The target was a fimbrial protein: MKGWQQVMAAWLLLAGSMVQAAETTLGGVPVAVTLTNLPKITVEKPGGGWYDTVTLSNSAGSDITRYRAQVPIEVKIRNERDFRVSLMNPLVLTHETQPGLAFTTEEVAFGRDAGSLLALGTAPVDFSNPAVVGDTSMGSYLLSVLARQPLGVLGTISGNYVGQLVLMFEVKV

The starting antibody Fv, numbered sequentially along each chain, was: VH: QVQLVQSGAEVKKPGASVKVSCKAFGYNPTLRISHWVRQAPGQGLEWVGWIDLKDGLTNYAQKFQGRVTMTRDTSISTAYMELSRLRSDDTAVYYCARSSDFVNAFIIWGQGTMVTVSS VL: DIQMTQSPSSVSASVGDRVTIACRASESIDYNFNWYQQRPGKAPQLLIYAAVFRDSGVPSRFSGSGSGTDFTLTINSLQPEDFATYYCQQDFRAPVTFGGGTKLEIK

The two are predicted to dock like this:
Amino acid sequence: MKGWQQVMAAWLLLAGSMVQAAETTLGGVPVAVTLTNLPKITVEKPGGGWYDTVTLSNSAGSDITRYRAQVPIEVKIRNERDFRVSLMNPLVLTHETQPGLAFTTEEVAFGRDAGSLLALGTAPVDFSNPAVVGDTSMGSYLLSVLARQPLGVLGTISGNYVGQLVLMFEVKV
Amino acid sequence: QVQLVQSGAEVKKPGASVKVSCKAFGYNPTLRISHWVRQAPGQGLEWVGWIDLKDGLTNYAQKFQGRVTMTRDTSISTAYMELSRLRSDDTAVYYCARSSDFVNAFIIWGQGTMVTVSS
Amino acid sequence: DIQMTQSPSSVSASVGDRVTIACRASESIDYNFNWYQQRPGKAPQLLIYAAVFRDSGVPSRFSGSGSGTDFTLTINSLQPEDFATYYCQQDFRAPVTFGGGTKLEIK
């Protein structure tokens, strides 16, 4: 596994400074998809392919420690509608050179309803594609990643953080 | 279902302050970020800032920094926006809207509050 | 600040037409992009979130596409209730910014 492919840059909001407005960008969180042994399930980004990295950013918050990404995912299953999703391992974002520094909260949610995405963990969560075209069921889902940077003084927590998000998609028969 | 109901229209003189309320009906704890957006007559949408209803933290657009204060009263499910030192170009409809932890879009909007500033 | 440039500023169309509205971000925002509809005299309403997802209850004639810097809202087979102003928005980082709007008018 190559955790070094994920790079995060931390930027601080400095009031009245000529420094760029604080947006702390995680360098990237690669989203890897593992399918079952059967070629029945296809998991892609919109338009095909897959994400190399996903950039978590500090969106419009006074909580400058909170980082978020929204990742659209298309799921297609031949002759089935039901599937389940789990994380291979819990998401952990760790400082590249200081292994004692890590994000304090890393959460992943997945689903179709903007108001009620379901939290993912290593235990599988069930889903069902809403549409069928021919022998293929289809669904579009949002993967939302939320992380909080570690507590600490600016100069002590700065740097690149890395981690890996590995999703497990399995057909449920 | 969550519904946001705002306080009524206000007419103010330049230099005054206005405080707009936004009360939530129906409970959804994931809709914890209360945004405020204004729209001058015939104009587009302008973000004022937000308040996190869980912890009271705020973020204001630089244009309003020093003039806007956002607060909340969780016992009555209400967010507030106060704008001070009003000018005629603050005349607008002021909207509240909510987003969540996982979806940043402004999912639910209030009906708007017209604030008119005239001498 | 991330500037959102919306085009056209207005469009005239007839019921049954297909309309496409574009929005460009001044830097890559991935899928952190939304569309809102505002009918005359009403509050804006969420139409499309995360660039590509219709909000609950939004008719299937509406679709969003794009990522990165270039985004499109498409309305197939316009209905009378679709004549409104449409706003794009980025939610990637503060300050939250909107496009200038596209007014869709009856021809």

Every structure and outcome here reflects a computational prediction of the interface, and none was measured in a laboratory.

Round 1 made the edit VL A94L in CDR-L3, after which the binder was predicted to hold the target about as tightly as the starting design did. Alanine had only grazed target A60, whereas leucine rested against both S59 and A60. Elsewhere, VH D52 lost its salt bridge to target R66 and VH F102 lost a backbone hydrogen bond to target S144, so gains and losses may have cancelled. The starting design remained the template, the best design so far and the basis for further edits.

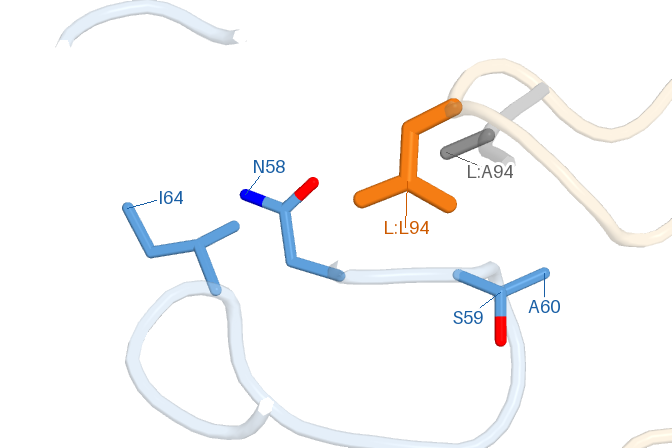
VL A94L is shown near target N58, S59, A60 and I64, with the old side chain gray, the new one orange and the target residues blue. Each close-up shows one of several predicted models, with close polar atoms joined by dashes; the description keeps to bonds found in a majority of the models.

In round 2, VH F102L in CDR-H3 rendered the binder far stickier toward the target in the prediction. Leucine lay against the same target residues as phenylalanine had, E107, A109, S144 and L146, and kept the backbone hydrogen bond to S144. The contacts did not explain so large a gain, although a smaller, more flexible side chain may have fitted this strand surface more easily. This design became the template.

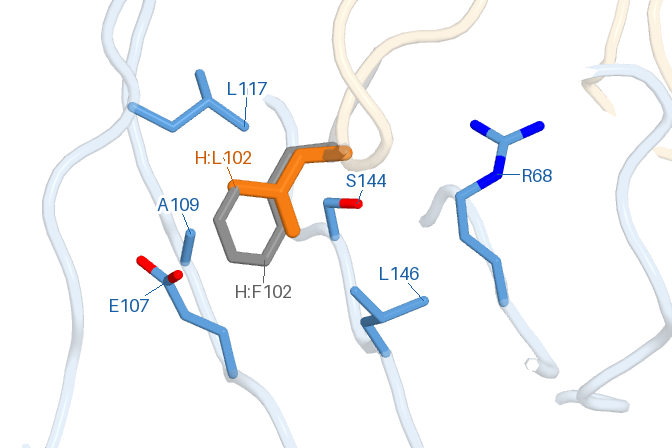
VH F102L is shown with target E107, A109, S144 and L146.

When VH H35V, VH D101I and VL Y31M were modeled together in round 3, the complex was destabilized. In CDR-H3, isoleucine kept the aspartate's contact with target L146 but could not make its salt bridge to target R66. In CDR-L1, tyrosine had spanned target P46, Y51 and P72, while methionine reached only P72. In CDR-H1, valine lost the histidine's faint contact with target G61. No single edit could be blamed, and all three were dropped.

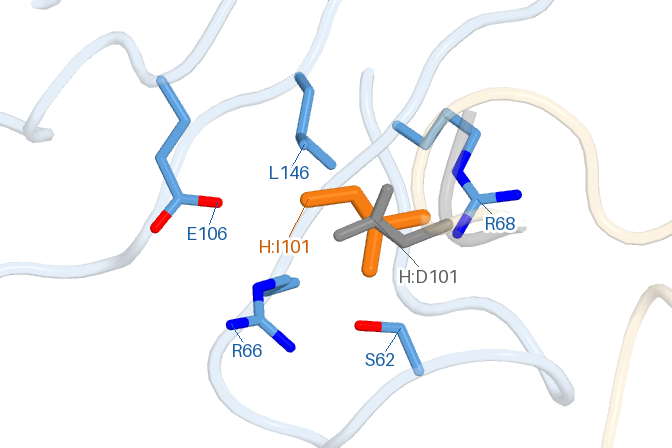
VH D101I is shown with target S62, R66, R68 and L146.

Round 4 combined VH I33A, VH N104D and VL R93L, after which the binder was expected to hold on more loosely than the template. VH N104 in CDR-H3 had hydrogen-bonded to target S59 and R68. Aspartate bonded to target S59 and Q70 and formed a salt bridge with R68, while VL N32 lost its own bond to target Q70. The other two positions, in CDR-H1 and CDR-L3, made little contact before or after. A new salt bridge was thus no guarantee of improvement, perhaps because stripping water from a charge is costly. The template stayed.

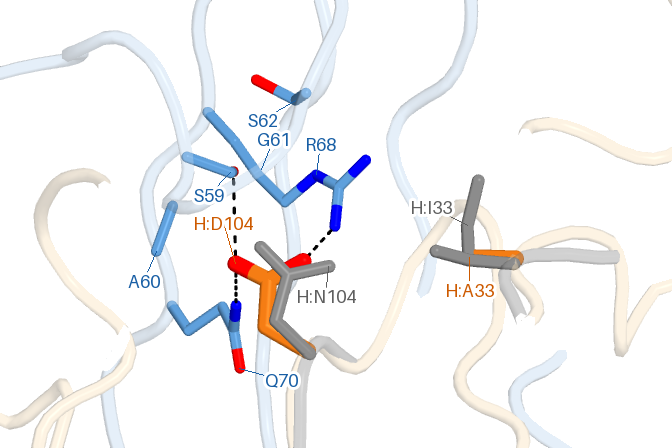
VH N104D and VH I33A are shown with target S59, G61, R68 and Q70.

In round 5, the framework edit VL Y49N left the modeled binder no more or less sticky. Tyrosine had hydrogen-bonded to the backbone of target R112 and leaned on A114 and L142, whereas the shorter asparagine only skimmed the surface. VL F53 gained a contact with target R112, which may have partly compensated. The edit was not kept.

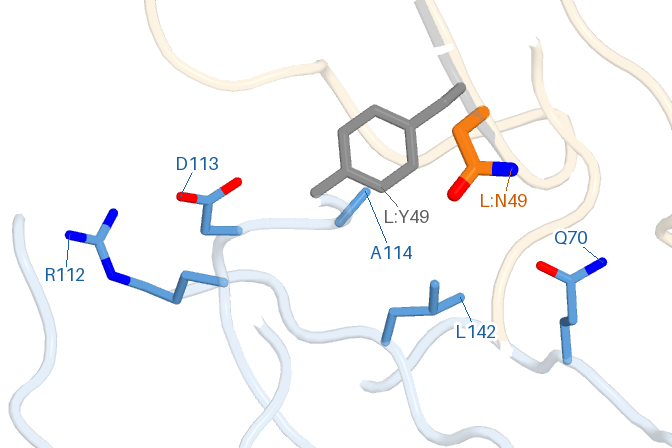
VL Y49N is shown with target Q70, R112, A114 and L142.

When VL A94D was modeled in round 6, the stability of the complex was essentially unaffected. Aspartate kept the contact that alanine made with target A60 in this template and added a hydrogen bond to the backbone of target G61. However, VH W50 lost its bond to the backbone of target A60, among other shifts. Neither a larger hydrophobic residue nor an acidic one had helped here, and alanine was retained.

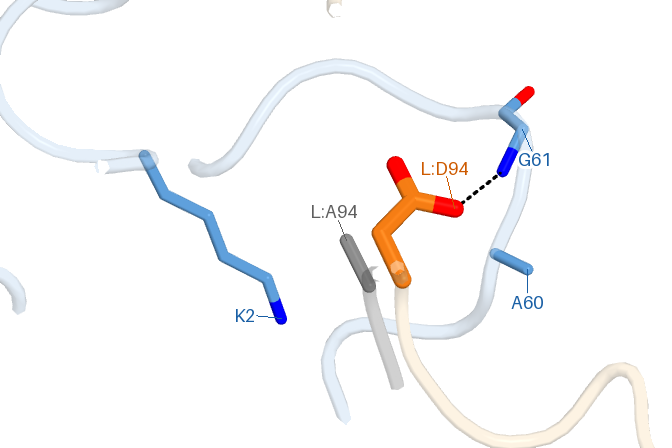
VL A94D is shown with target A60 and G61.

After VH D101L in round 7, the binder was predicted to grip the target more tightly than the template did. The aspartate's salt bridge to target R66 disappeared, and leucine instead nestled against target S62, R66 and L146. Arginine has a hydrocarbon stretch below its charged tip, and covering it along with target L146 was plausibly worth more than the ion pair. Isoleucine had not gained those extra contacts in round 3, though its companion edits blurred the comparison. VH L101 joined VH L102 in the template.

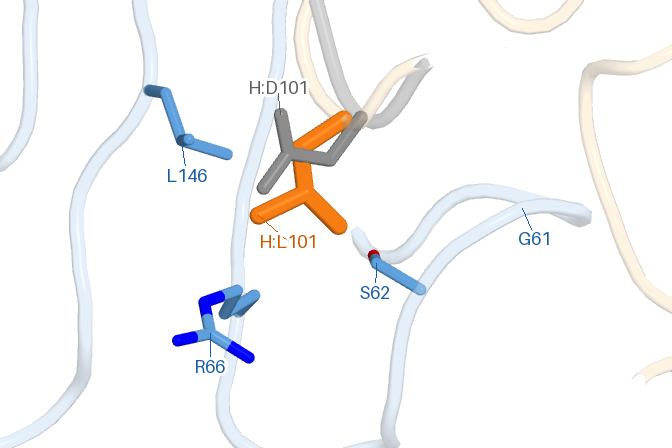
VH D101L is shown with target G61, S62, R66 and L146.

In round 8, VH L101H made the binder far less sticky in the prediction. Histidine formed a hydrogen bond to target E107 and a backbone bond to target R68, but gave up the leucine's packing against target S62, R66 and L146. Nearby, VH N104 lost its hold on target G61. This suggested that a close nonpolar fit mattered more here than added polar bonds. Leucine stayed.

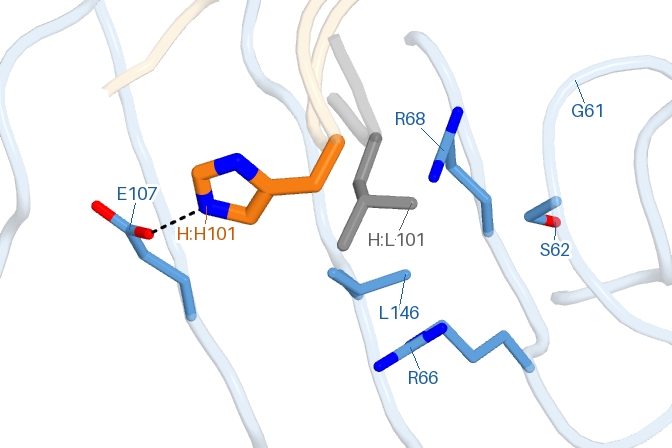
VH L101H is shown with target S62, R66, R68, E107 and L146.

Modeling VL F92L in round 9 left the complex about as stable as before. Both residues at this CDR-L3 position made a backbone-to-backbone hydrogen bond with target A60. Such a bond needs no particular side chain, which probably explained the tolerance. The template was unchanged.

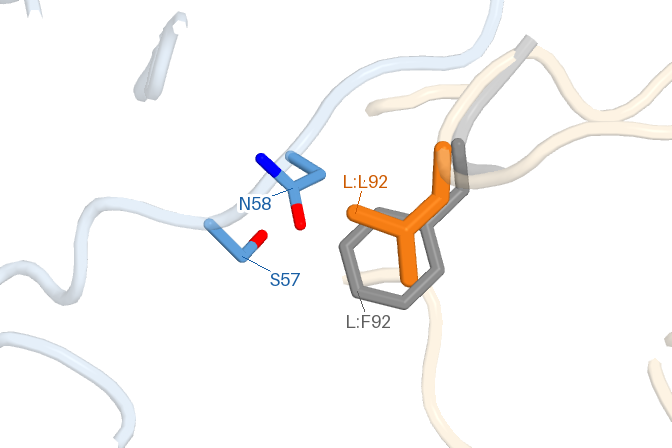
VL F92L is shown with target S57 and N58.

Round 10 brought together VH N104G, VL S28E and VL F53L, and the computed hold on the target was tighter than the template's. Glycine gave up the asparagine's hydrogen bonds to target S59 and G61 and bonded through its backbone to target Q70. In CDR-L2, leucine kept the phenylalanine's contacts with target S140, Y141 and L142 but not P72. VL position 28 in CDR-L1 made no lasting contact in either form, while VL Y31 picked up target P46 and Y51. Glycine may have let CDR-H3 settle differently, but the credit could not be divided. All three edits entered the template.

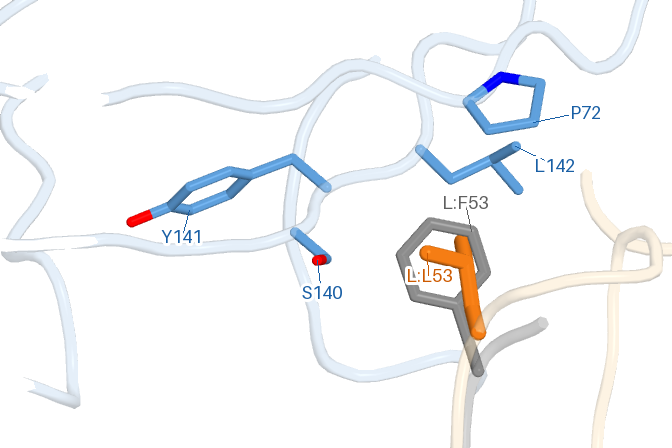
VL F53L is shown with target P72, S140, Y141 and L142.

In round 11, VL D91E in CDR-L3 made no real difference to predicted stickiness. Like aspartate, glutamate formed a salt bridge with target R68, a hydrogen bond to Q70 and a backbone bond with A60. The site apparently accepted either length of acidic side chain, and the template kept aspartate.

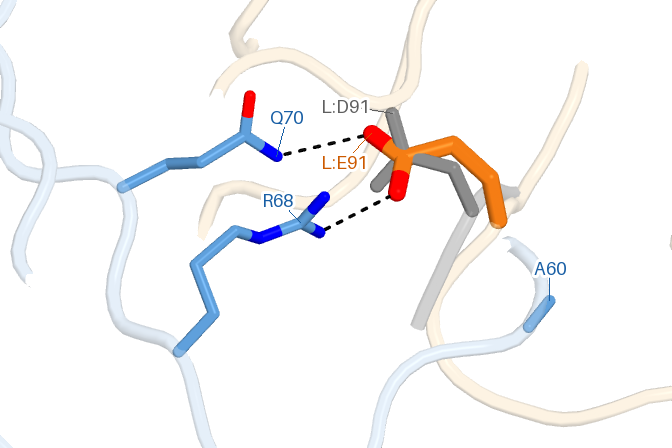
VL D91E is shown with target A60, R68 and Q70.

When VH V103N, VL L53Y and VL F92S were modeled in round 12, the complex became less stable. Tyrosine kept the leucine's contacts, reached target P72, and added hydrogen bonds to target E74 and the backbone of I73 and Y141. In CDR-H3, asparagine traded the valine's contact with target L117 for contacts with Q70 and L142. Serine lost the phenylalanine's packing against target S57 and its backbone bond with A60. Replacing two hydrophobic residues with polar ones may have outweighed the new bonds, but no edit was tested alone. None was carried forward.

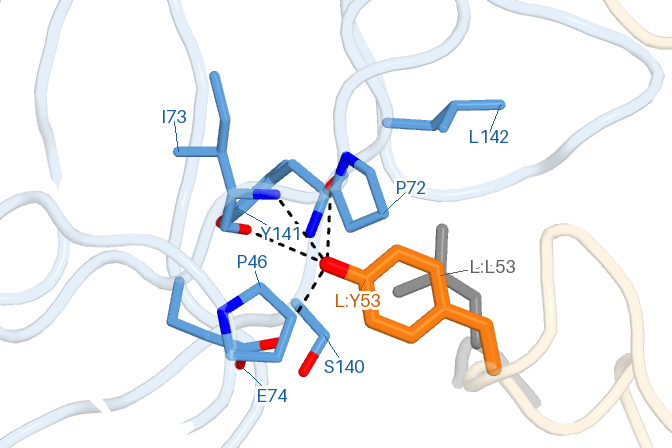
VL L53Y is shown with target P72, I73, E74, S140, Y141 and L142.

After VH D52T, VL N32Y and VL L53P in round 13, the predicted grip was looser than the template's. Proline touched target P72 and S140 but lost the leucine's contacts with Y141 and L142, and its rigid ring may have strained CDR-L2. In CDR-L1, tyrosine replaced the asparagine's hydrogen bond to target Q70 with packing there and a bond to the backbone of R68. In CDR-H2, threonine lost the aspartate's marginal contact with target R66. Their separate effects were unknown, and the set was discarded.

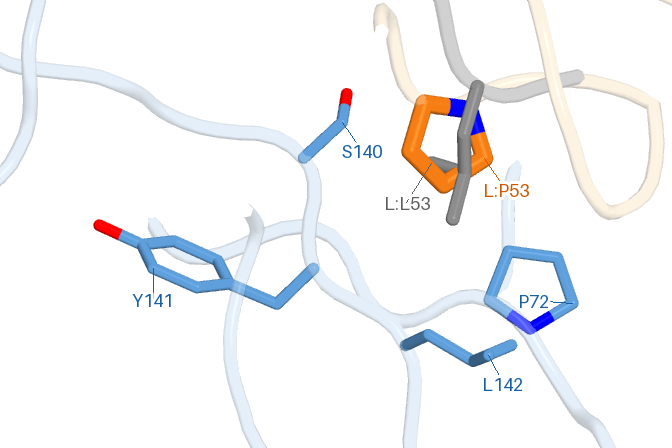
VL L53P is shown with target P72, S140, Y141 and L142.

In round 14, VH L57Y in CDR-H2 left the binder about as sticky as the template in the prediction. Tyrosine sat against target D63, which leucine had only brushed, but VH W50 lost its contact with that same residue. One contact seemed to have replaced another, and the edit was not adopted.

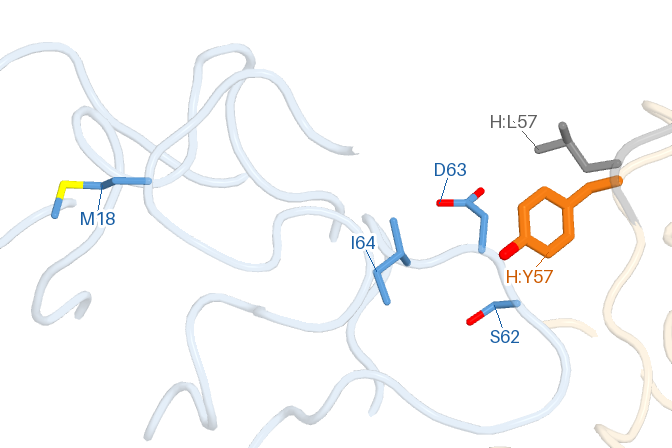
VH L57Y is shown with target S62, D63 and I64.

When VH R32F in CDR-H1 was modeled in round 15, the complex was neither stabilized nor destabilized appreciably. Arginine had placed a positive charge near target R66. Phenylalanine removed that charge but found no lasting contact, and the outcome suggested that the repulsion had cost little. The template stood.

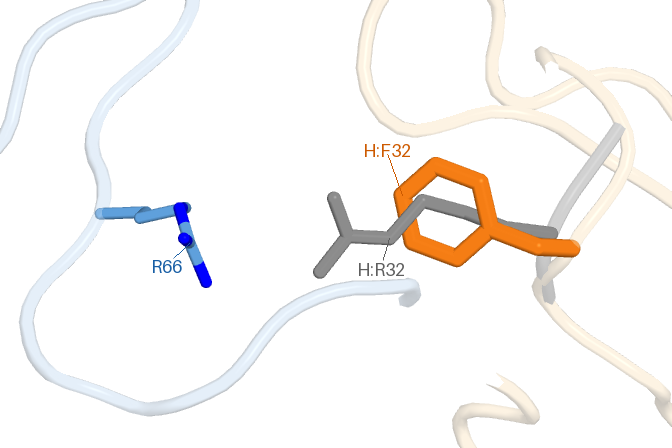
VH R32F is shown with target R66.

The best design overall came from round 10 and was predicted to bind far better than the start, with a confidently modeled interface. It carried VH D101L, F102L and N104G together with VL S28E and F53L: VH: QVQLVQSGAEVKKPGASVKVSCKAFGYNPTLRISHWVRQAPGQGLEWVGWIDLKDGLTNYAQKFQGRVTMTRDTSISTAYMELSRLRSDDTAVYYCARSSLLVGAFIIWGQGTMVTVSS VL: DIQMTQSPSSVSASVGDRVTIACRASEEIDYNFNWYQQRPGKAPQLLIYAAVLRDSGVPSRFSGSGSGTDFTLTINSLQPEDFATYYCQQDFRAPVTFGGGTKLEIK

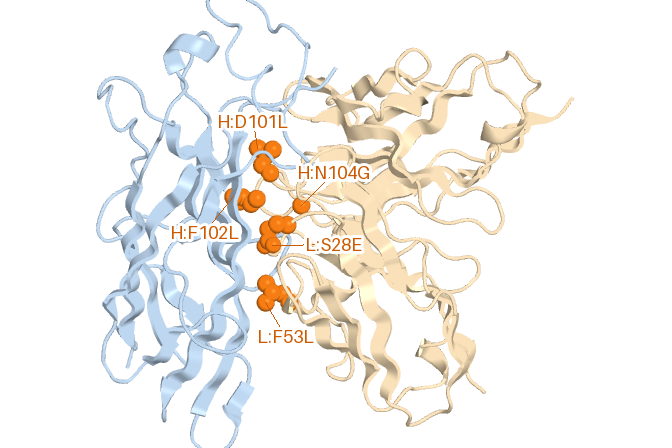
The whole final complex is shown with the target pale blue, the binder pale orange and the side chains that differ from the start as orange spheres.

Against this target, the predictions favored a hydrophobic CDR-H3. The clearest preferences were leucine at VH 101, against target S62, R66 and L146, and leucine at VH 102, against target E107, A109, S144 and L146. VH V103 extended this patch to target A114 and L117. Glycine at VH 104 and leucine at VL 53 were favored only as part of a group of edits.

Around that core, the best design kept an acidic residue at VL 91 for target R68, VL N32 for target Q70, and the aromatic rings of VH W50 over target G61 to D63 and VL Y31 over target P46, Y51 and P72. VH 32 and 57 and VL 49, 92 and 94 tolerated the single edits tried, without predicted gain.

The predictions argued most strongly against histidine at VH 101 and phenylalanine at VH 102. They also disfavored combinations that gave up existing nonpolar contacts, even when those combinations added hydrogen bonds or a salt bridge.